# Design review: a nanobody against a RelE/ParE family toxin

The target is a bacterial type II toxin-antitoxin system toxin of the RelE/ParE family.

Target sequence: MIKSFRDQETQKVFSRQRSRKLPPDIQQVAYRKLRMLSNAQTLADLRIPPANRLEKLAGDRAGQYSIRINDQWRICFEWHDGGAYKVEIVDYH

Starting nanobody, numbered sequentially along the chain: EVQLVESGGGVVQPGGSLRLSCVASRITVSERLMAWYRQTPGNQRDWLATIYRNGYTYYADSVKGRFTVSRDNAKNTVYLQMNSLRPEDTALYYCRDGDDGYWGQGTLVTVSS

This is the structural model for those sequences.
Amino acid sequence: MIKSFRDQETQKVFSRQRSRKLPPDIQQVAYRKLRMLSNAQTLADLRIPPANRLEKLAGDRAGQYSIRINDQWRICFEWHDGGAYKVEIVDYH
Amino acid sequence: EVQLVESGGGVVQPGGSLRLSCVASRITVSERLMAWYRQTPGNQRDWLATIYRNGYTYYADSVKGRFTVSRDNAKNTVYLQMNSLRPEDTALYYCRDGDDGYWGQGTLVTVSS
Repeated sequence: MIKSFRDQETQKVFSRQRSRKLPPDIQQVAYRKLRMLSNAQTLADLRIPPANRLEKLAGDRAGQYSIRINDQWRICFEWHDGGAYKVEIVDYH
Repeated sequence: EVQLVESGGGVVQPGGSLRLSCVASRITVSERLMAWYRQTPGNQRDWLATIYRNGYTYYADSVKGRFTVSRDNAKNTVYLQMNSLRPEDTALYYCRDGDDGYWGQGTLVTVSS
């Protein structure tokens, strides 16, 4: 379950509202991945499909995880209490 | 021992339909993330579809709109309904328990005229 968003644009995408700030070509896939995140009961649920490339982040994002939208874009989040927090669509160029 | 047994594969013409079954023993499918994969010779197993414990389903783009994953908890069975089959869907089809990673032995689907 998604418990909070880090930004308004990610919240818009999850609410099926178009974001004018995010690329239009990623928003449908991002919505599907946010739905996966919302329906996961454990962090391990996100290992499937393998294309999610579930990753524990390091450095300035230590304490976060990510799943991929594509080779460049990711959804980053914190995971605790059976839920996702501070969920954010991030440009990972 | 845990067993997943796939069935329902066969030979079908392009545009046809098949329904695959995965009967589980020693695990309860409604308590697990369950998934379908397929494999062609010399390639990795490709993920196709997932059914979450809460019944939410998710599909690979290559099969979305053509394939449907479902389950019957009373029969401890997961299904894959395959419609509008194409020659490129020819493969060995597997179900997988996503929690512990058990695999079935697979059921062969051949799509040819």

All structures and binding effects described here are computed predictions, not laboratory measurements.

Step 1. Y58F, in the binder's CDR2, is predicted to boost binding. Tyrosine lies against target R32, M36 and P49, whereas phenylalanine rests on R35 and M36, and binder Y52 gains contact with target A40. Losing the hydroxyl probably suits a surface formed by methionine and the hydrocarbon stem of arginine. This design becomes the reference, the best so far, on which the next change is made and judged.

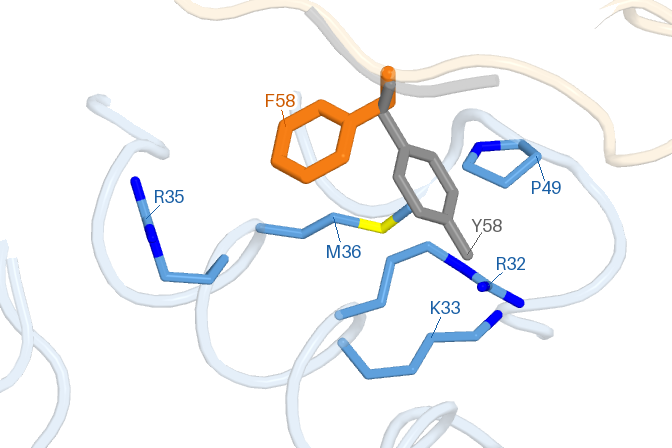
Y58F beside target R32, R35, M36 and P49, with the old side chain gray, the new one orange and target residues blue. The close-ups each come from a single predicted structure, whose polar contacts are dashed; the text follows the consensus of the predictions, so the two can differ.

Step 2. With Y56A in CDR2 and G101D in CDR3, the modelled interface improves. Y56 hydrogen-bonds to target R35 and packs against R35 and N39, while alanine keeps only the N39 contact. Neither glycine nor aspartate at binder position 101 touches the target steadily. The contacts do not explain the gain, and neither change can be credited alone. Both enter the reference.

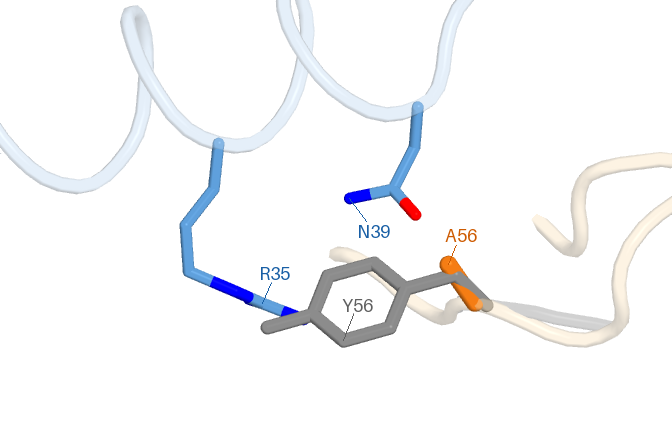
Y56A with target R35 and N39.

Step 3. Y52V, in CDR2, is predicted to destabilize the complex severely. The tyrosine covers target M36, N39 and A40, and with valine the model finds no reliable binding arrangement. A short, branched side chain probably cannot span that patch. Y52 stays.

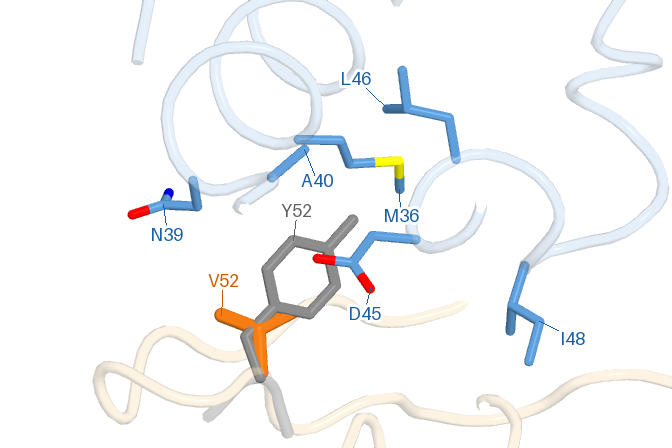
Y52V among target M36, N39, A40, D45 and I48.

Step 4. Computed binding goes down sharply with L33M in CDR1. Leucine and methionine both lie against target D45 and I48, so the contacts leave the loss unexplained. Leucine's more compact, less flexible shape may fit better, and it is retained.

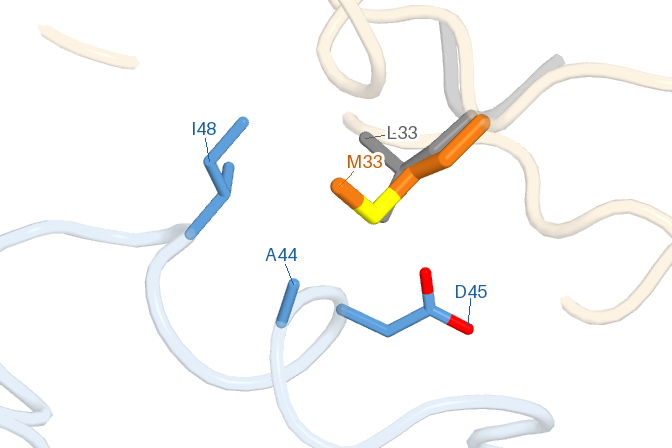
L33M next to target A44, D45 and I48.

Step 5. For F58W, the predicted effect is strongly negative. Phenylalanine sits on target R35 and M36, but the tryptophan variant cannot be placed on the target with confidence. The larger ring system may be too bulky for this stretch of helix. The reference keeps F58.

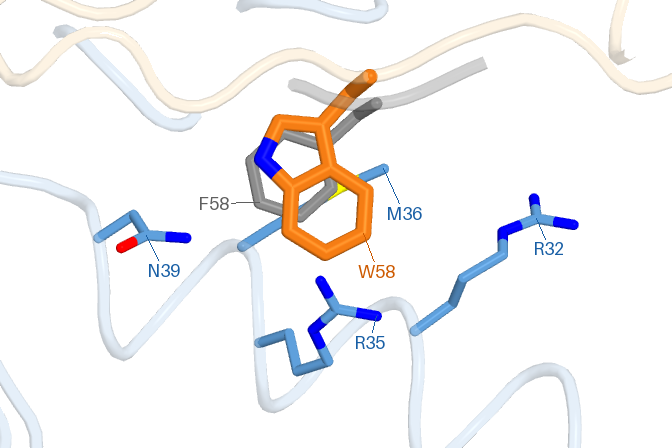
F58W with target R32, R35, M36 and N39.

Step 6. F58W together with its CDR2 neighbour Y59R is predicted to diminish binding greatly. Here tryptophan retains the contacts with target R35 and M36 and adds N39, while binder framework residue W47 gains target I48 and P50. Y59 only grazes target R32, and arginine finds no stable partner. Since F58W alone suffers a large loss, Y59R need not be the cause. Neither change is kept.

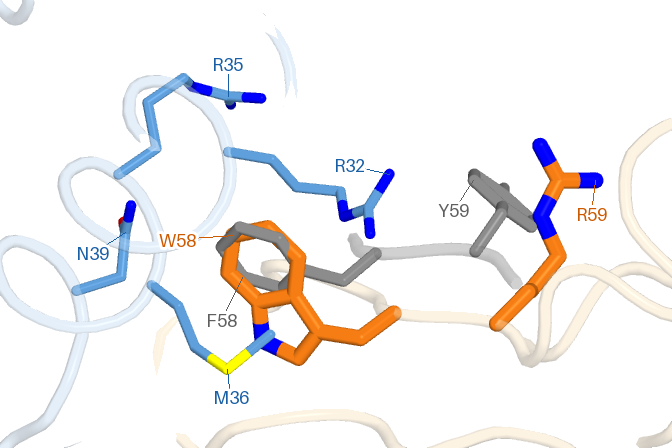
F58W and Y59R, shown with target R32, R35, M36 and N39.

Step 7. The modelled interface deteriorates markedly with Y52H. In place of tyrosine's packing on target M36, N39 and A40, histidine merely brushes N39 and D45. Taken with the valine result, this suggests that the position needs a large side chain and that a smaller, more polar ring is not enough. The change is dropped.

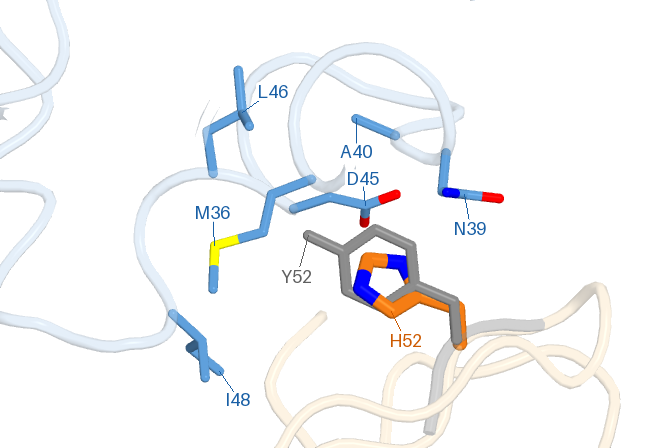
Y52H among target M36, N39, A40, D45 and I48.

Step 8. G98Y, in CDR3, is predicted to destabilize the complex substantially. Glycine hardly reaches target I48, whereas tyrosine presses against R47 and I48, and binder W47 also picks up I48. The added contact brings no benefit, perhaps because the loop needs glycine's small size or backbone freedom. G98 remains.

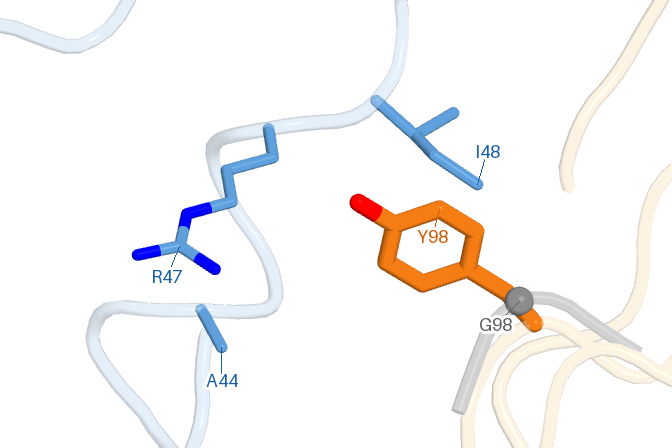
G98Y near target A44, R47 and I48.

Step 9. With L33H in CDR1 and T50R in CDR2, computed binding goes down steeply. L33 rests on target D45 and I48, and T50 lightly touches I48; the variant has no dependable docked position. Polar or charged groups beside the hydrophobic I48 are a plausible cause, though the two changes cannot be separated. Both are discarded.

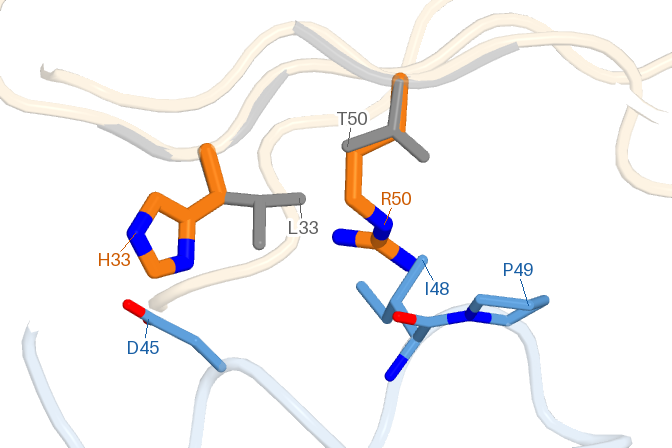
L33H and T50R, laid onto the earlier design's pose, with target D45, I48 and P49.

Step 10. F58Y is predicted to diminish binding heavily. Phenylalanine's packing on target R35 and M36 gives way to a complex that cannot be modelled with confidence. The direction agrees with step 1 and again suggests that a hydroxyl is unwelcome here. The reference is unchanged.

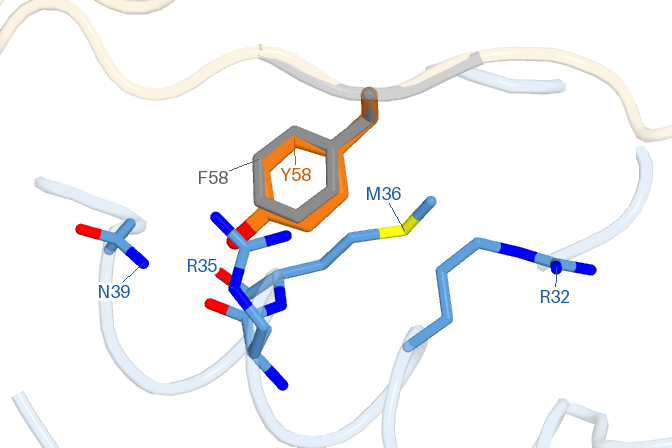
F58Y, laid onto the earlier design's pose, with target R32, R35, M36 and N39.

Step 11. Y59K leaves computed binding about level. Tyrosine and lysine each make only glancing contact with target R32, so this side chain appears to contribute little to the interface. The reference keeps Y59.

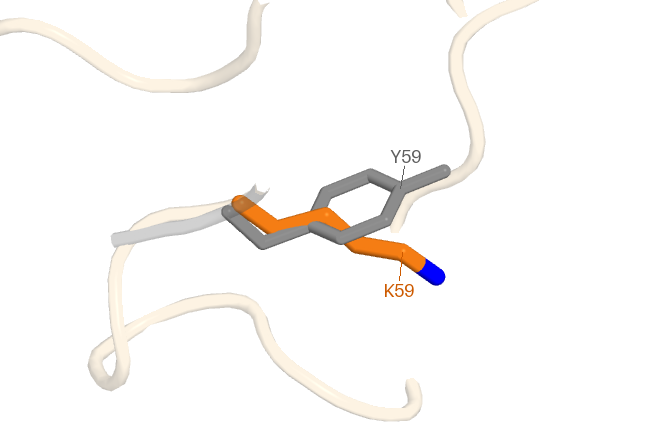
Y59K, with no target residue close enough to be drawn.

Step 12. The predicted effect of G98F is negative. Phenylalanine packs against target I48, which glycine only skims, and binder W47 gains I48 too. Binder Y52 loses target M36, while binder D99 moves clear of the like-charged target D45. As with tyrosine, a ring here may disturb the fit by more than its packing repays. It is not adopted.

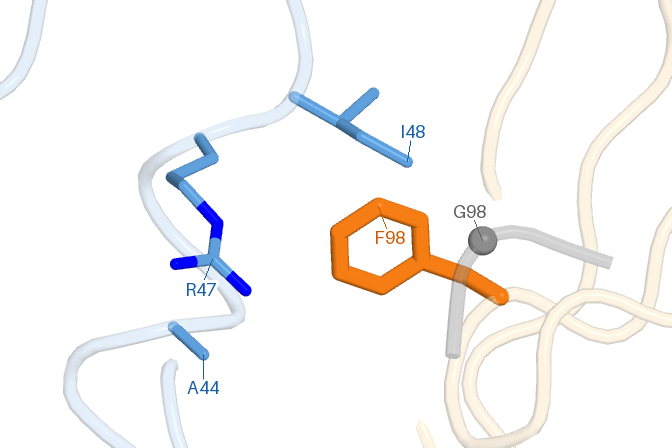
G98F near target A44, R47 and I48.

Step 13. R96F, in CDR3, is predicted to stabilize the complex. Arginine scarcely touches target I48, while phenylalanine packs against it, giving that hydrophobic side chain a matching partner. The binder also gains a hydrogen bond from the G98 backbone and a salt bridge from D101, both to target R47. Removing a positive charge may help the loop approach that arginine. F96 joins the reference.

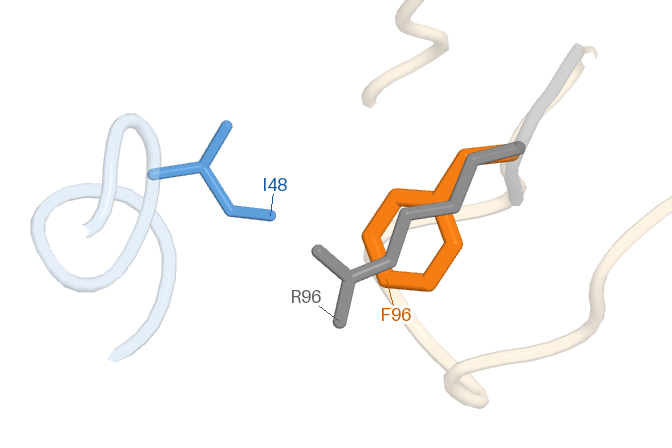
R96F beside target I48.

Step 14. With F58Y on this reference, the modelled interface deteriorates sharply. Phenylalanine packs on target R35 and M36; tyrosine keeps M36 and hydrogen-bonds to N39 and the R35 backbone. Binder W47 gains target P50, but binder Y52 loses M36 and binder D61 loses its salt bridge to target R32. Satisfying the hydroxyl may pull the binder into a poorer position overall. F58 is retained.

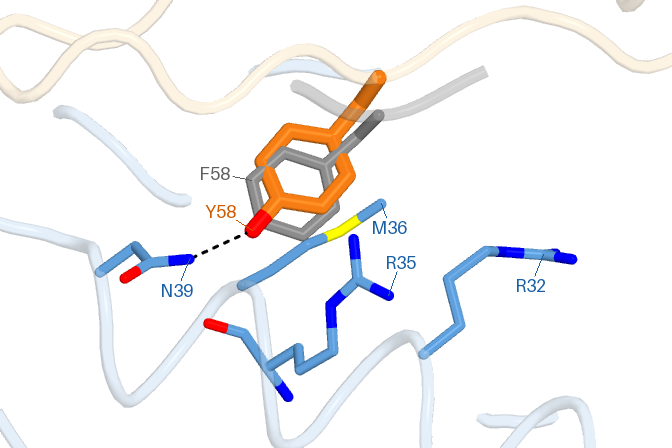
F58Y with target R32, R35, M36 and N39.

Step 15. Computed binding goes down a long way when G98F is added to this reference. The G98 backbone hydrogen-bonds to target R47, and with phenylalanine no trustworthy arrangement emerges. A ring probably obstructs the loop's close approach, consistent with the earlier aromatic changes at this position. Glycine stays.

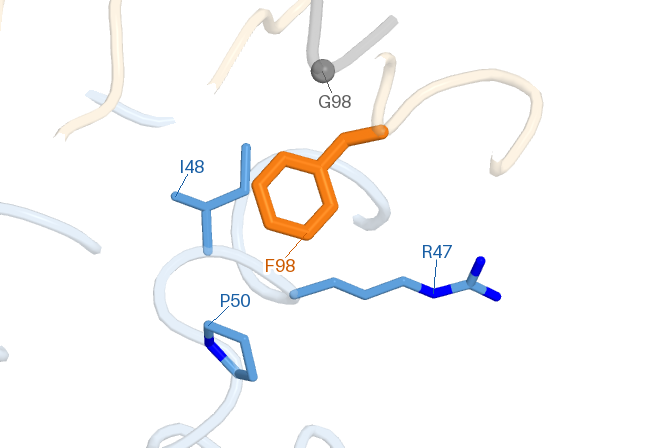
G98F near target R47, I48 and P50.

Step 16. F58I is predicted to boost binding. Isoleucine keeps phenylalanine's contacts with target R35 and M36 and adds R32, although binder Y52 loses M36. The site evidently does not require an aromatic ring, and a compact, branched hydrocarbon may nestle better between the methionine and the arginine stems. I58 enters the reference.

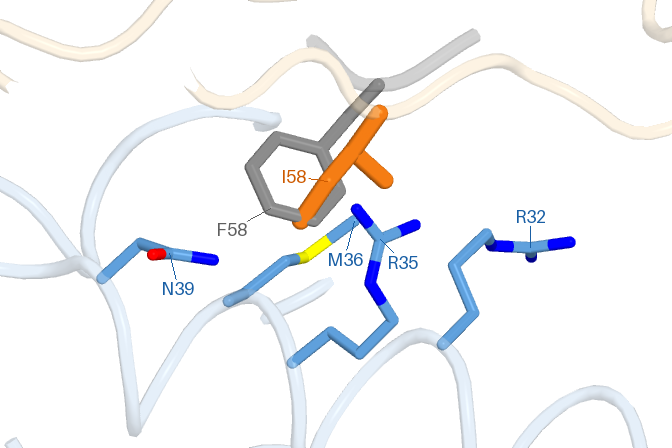
F58I with target R32, R35, M36 and N39.

Step 17. For L33M combined with I58H, the predicted effect is strongly negative. L33 lies against target D45 and I48, and I58 against R32, R35 and M36, but the variant yields no credible placement. Histidine's polarity may suit its site poorly, yet L33M alone causes a large loss in step 4, so histidine's share is unknown. Neither change is carried forward.

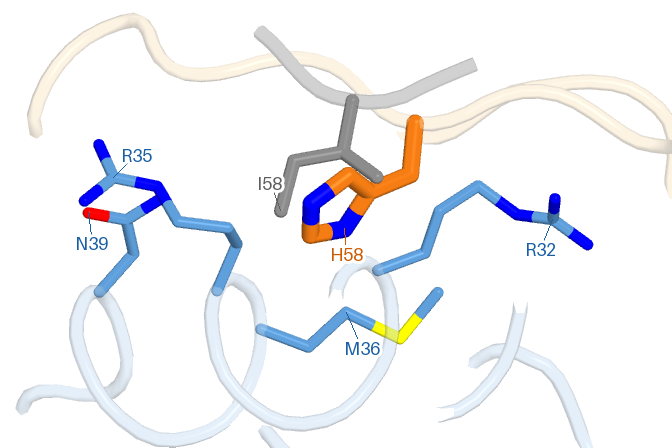
I58H with target R32, R35, M36 and N39.

The best design overall comes from step 16. It carries Y56A, Y58I, R96F and G101D relative to the start, and is predicted to bind far better, with a confidently modelled interface.

Final sequence: EVQLVESGGGVVQPGGSLRLSCVASRITVSERLMAWYRQTPGNQRDWLATIYRNGATIYADSVKGRFTVSRDNAKNTVYLQMNSLRPEDTALYYCFDGDDDYWGQGTLVTVSS

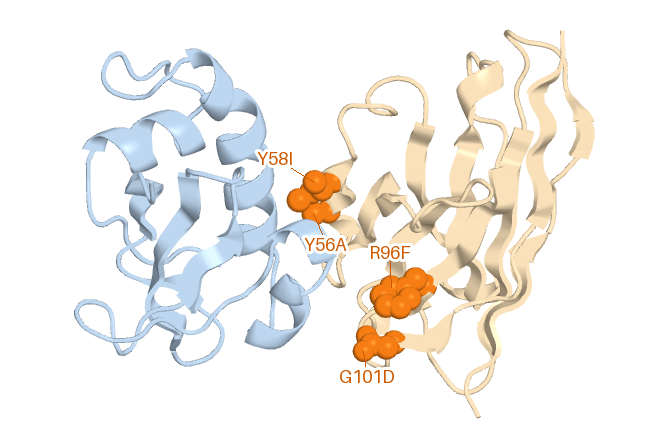
The whole final complex, with the target pale blue, the binder pale orange and side chains that differ from the start as orange spheres.

Against the target helix bearing R32, R35, M36 and N39, the predictions favor a medium-sized, wholly nonpolar residue at binder position 58, with isoleucine ahead of phenylalanine. They favor tyrosine at 52 over valine or histidine. Alanine is accommodated at 56, and position 59 tolerates lysine. The final model also holds this helix through polar contacts from binder N54 to target N39, the binder T57 backbone to target R35, and binder D61 to target R32.

Around target I48, the predictions favor leucine at binder position 33 and phenylalanine at 96, with glycine at 98 and aspartate at 101 engaging target R47. Binder R53 packs on target Q41 and pairs with D45, while framework residues Y37 and W47 cover target P50, P49 and M36, though none of these binder positions is varied here.

The predictions weigh against tyrosine or tryptophan at binder position 58, aromatic rings at 98, methionine at 33, and the pairing of H33 with R50. Extra packing or hydrogen bonds repeatedly accompany weaker predicted binding, so the models favor side chains that fit their site over those that simply touch more of the target.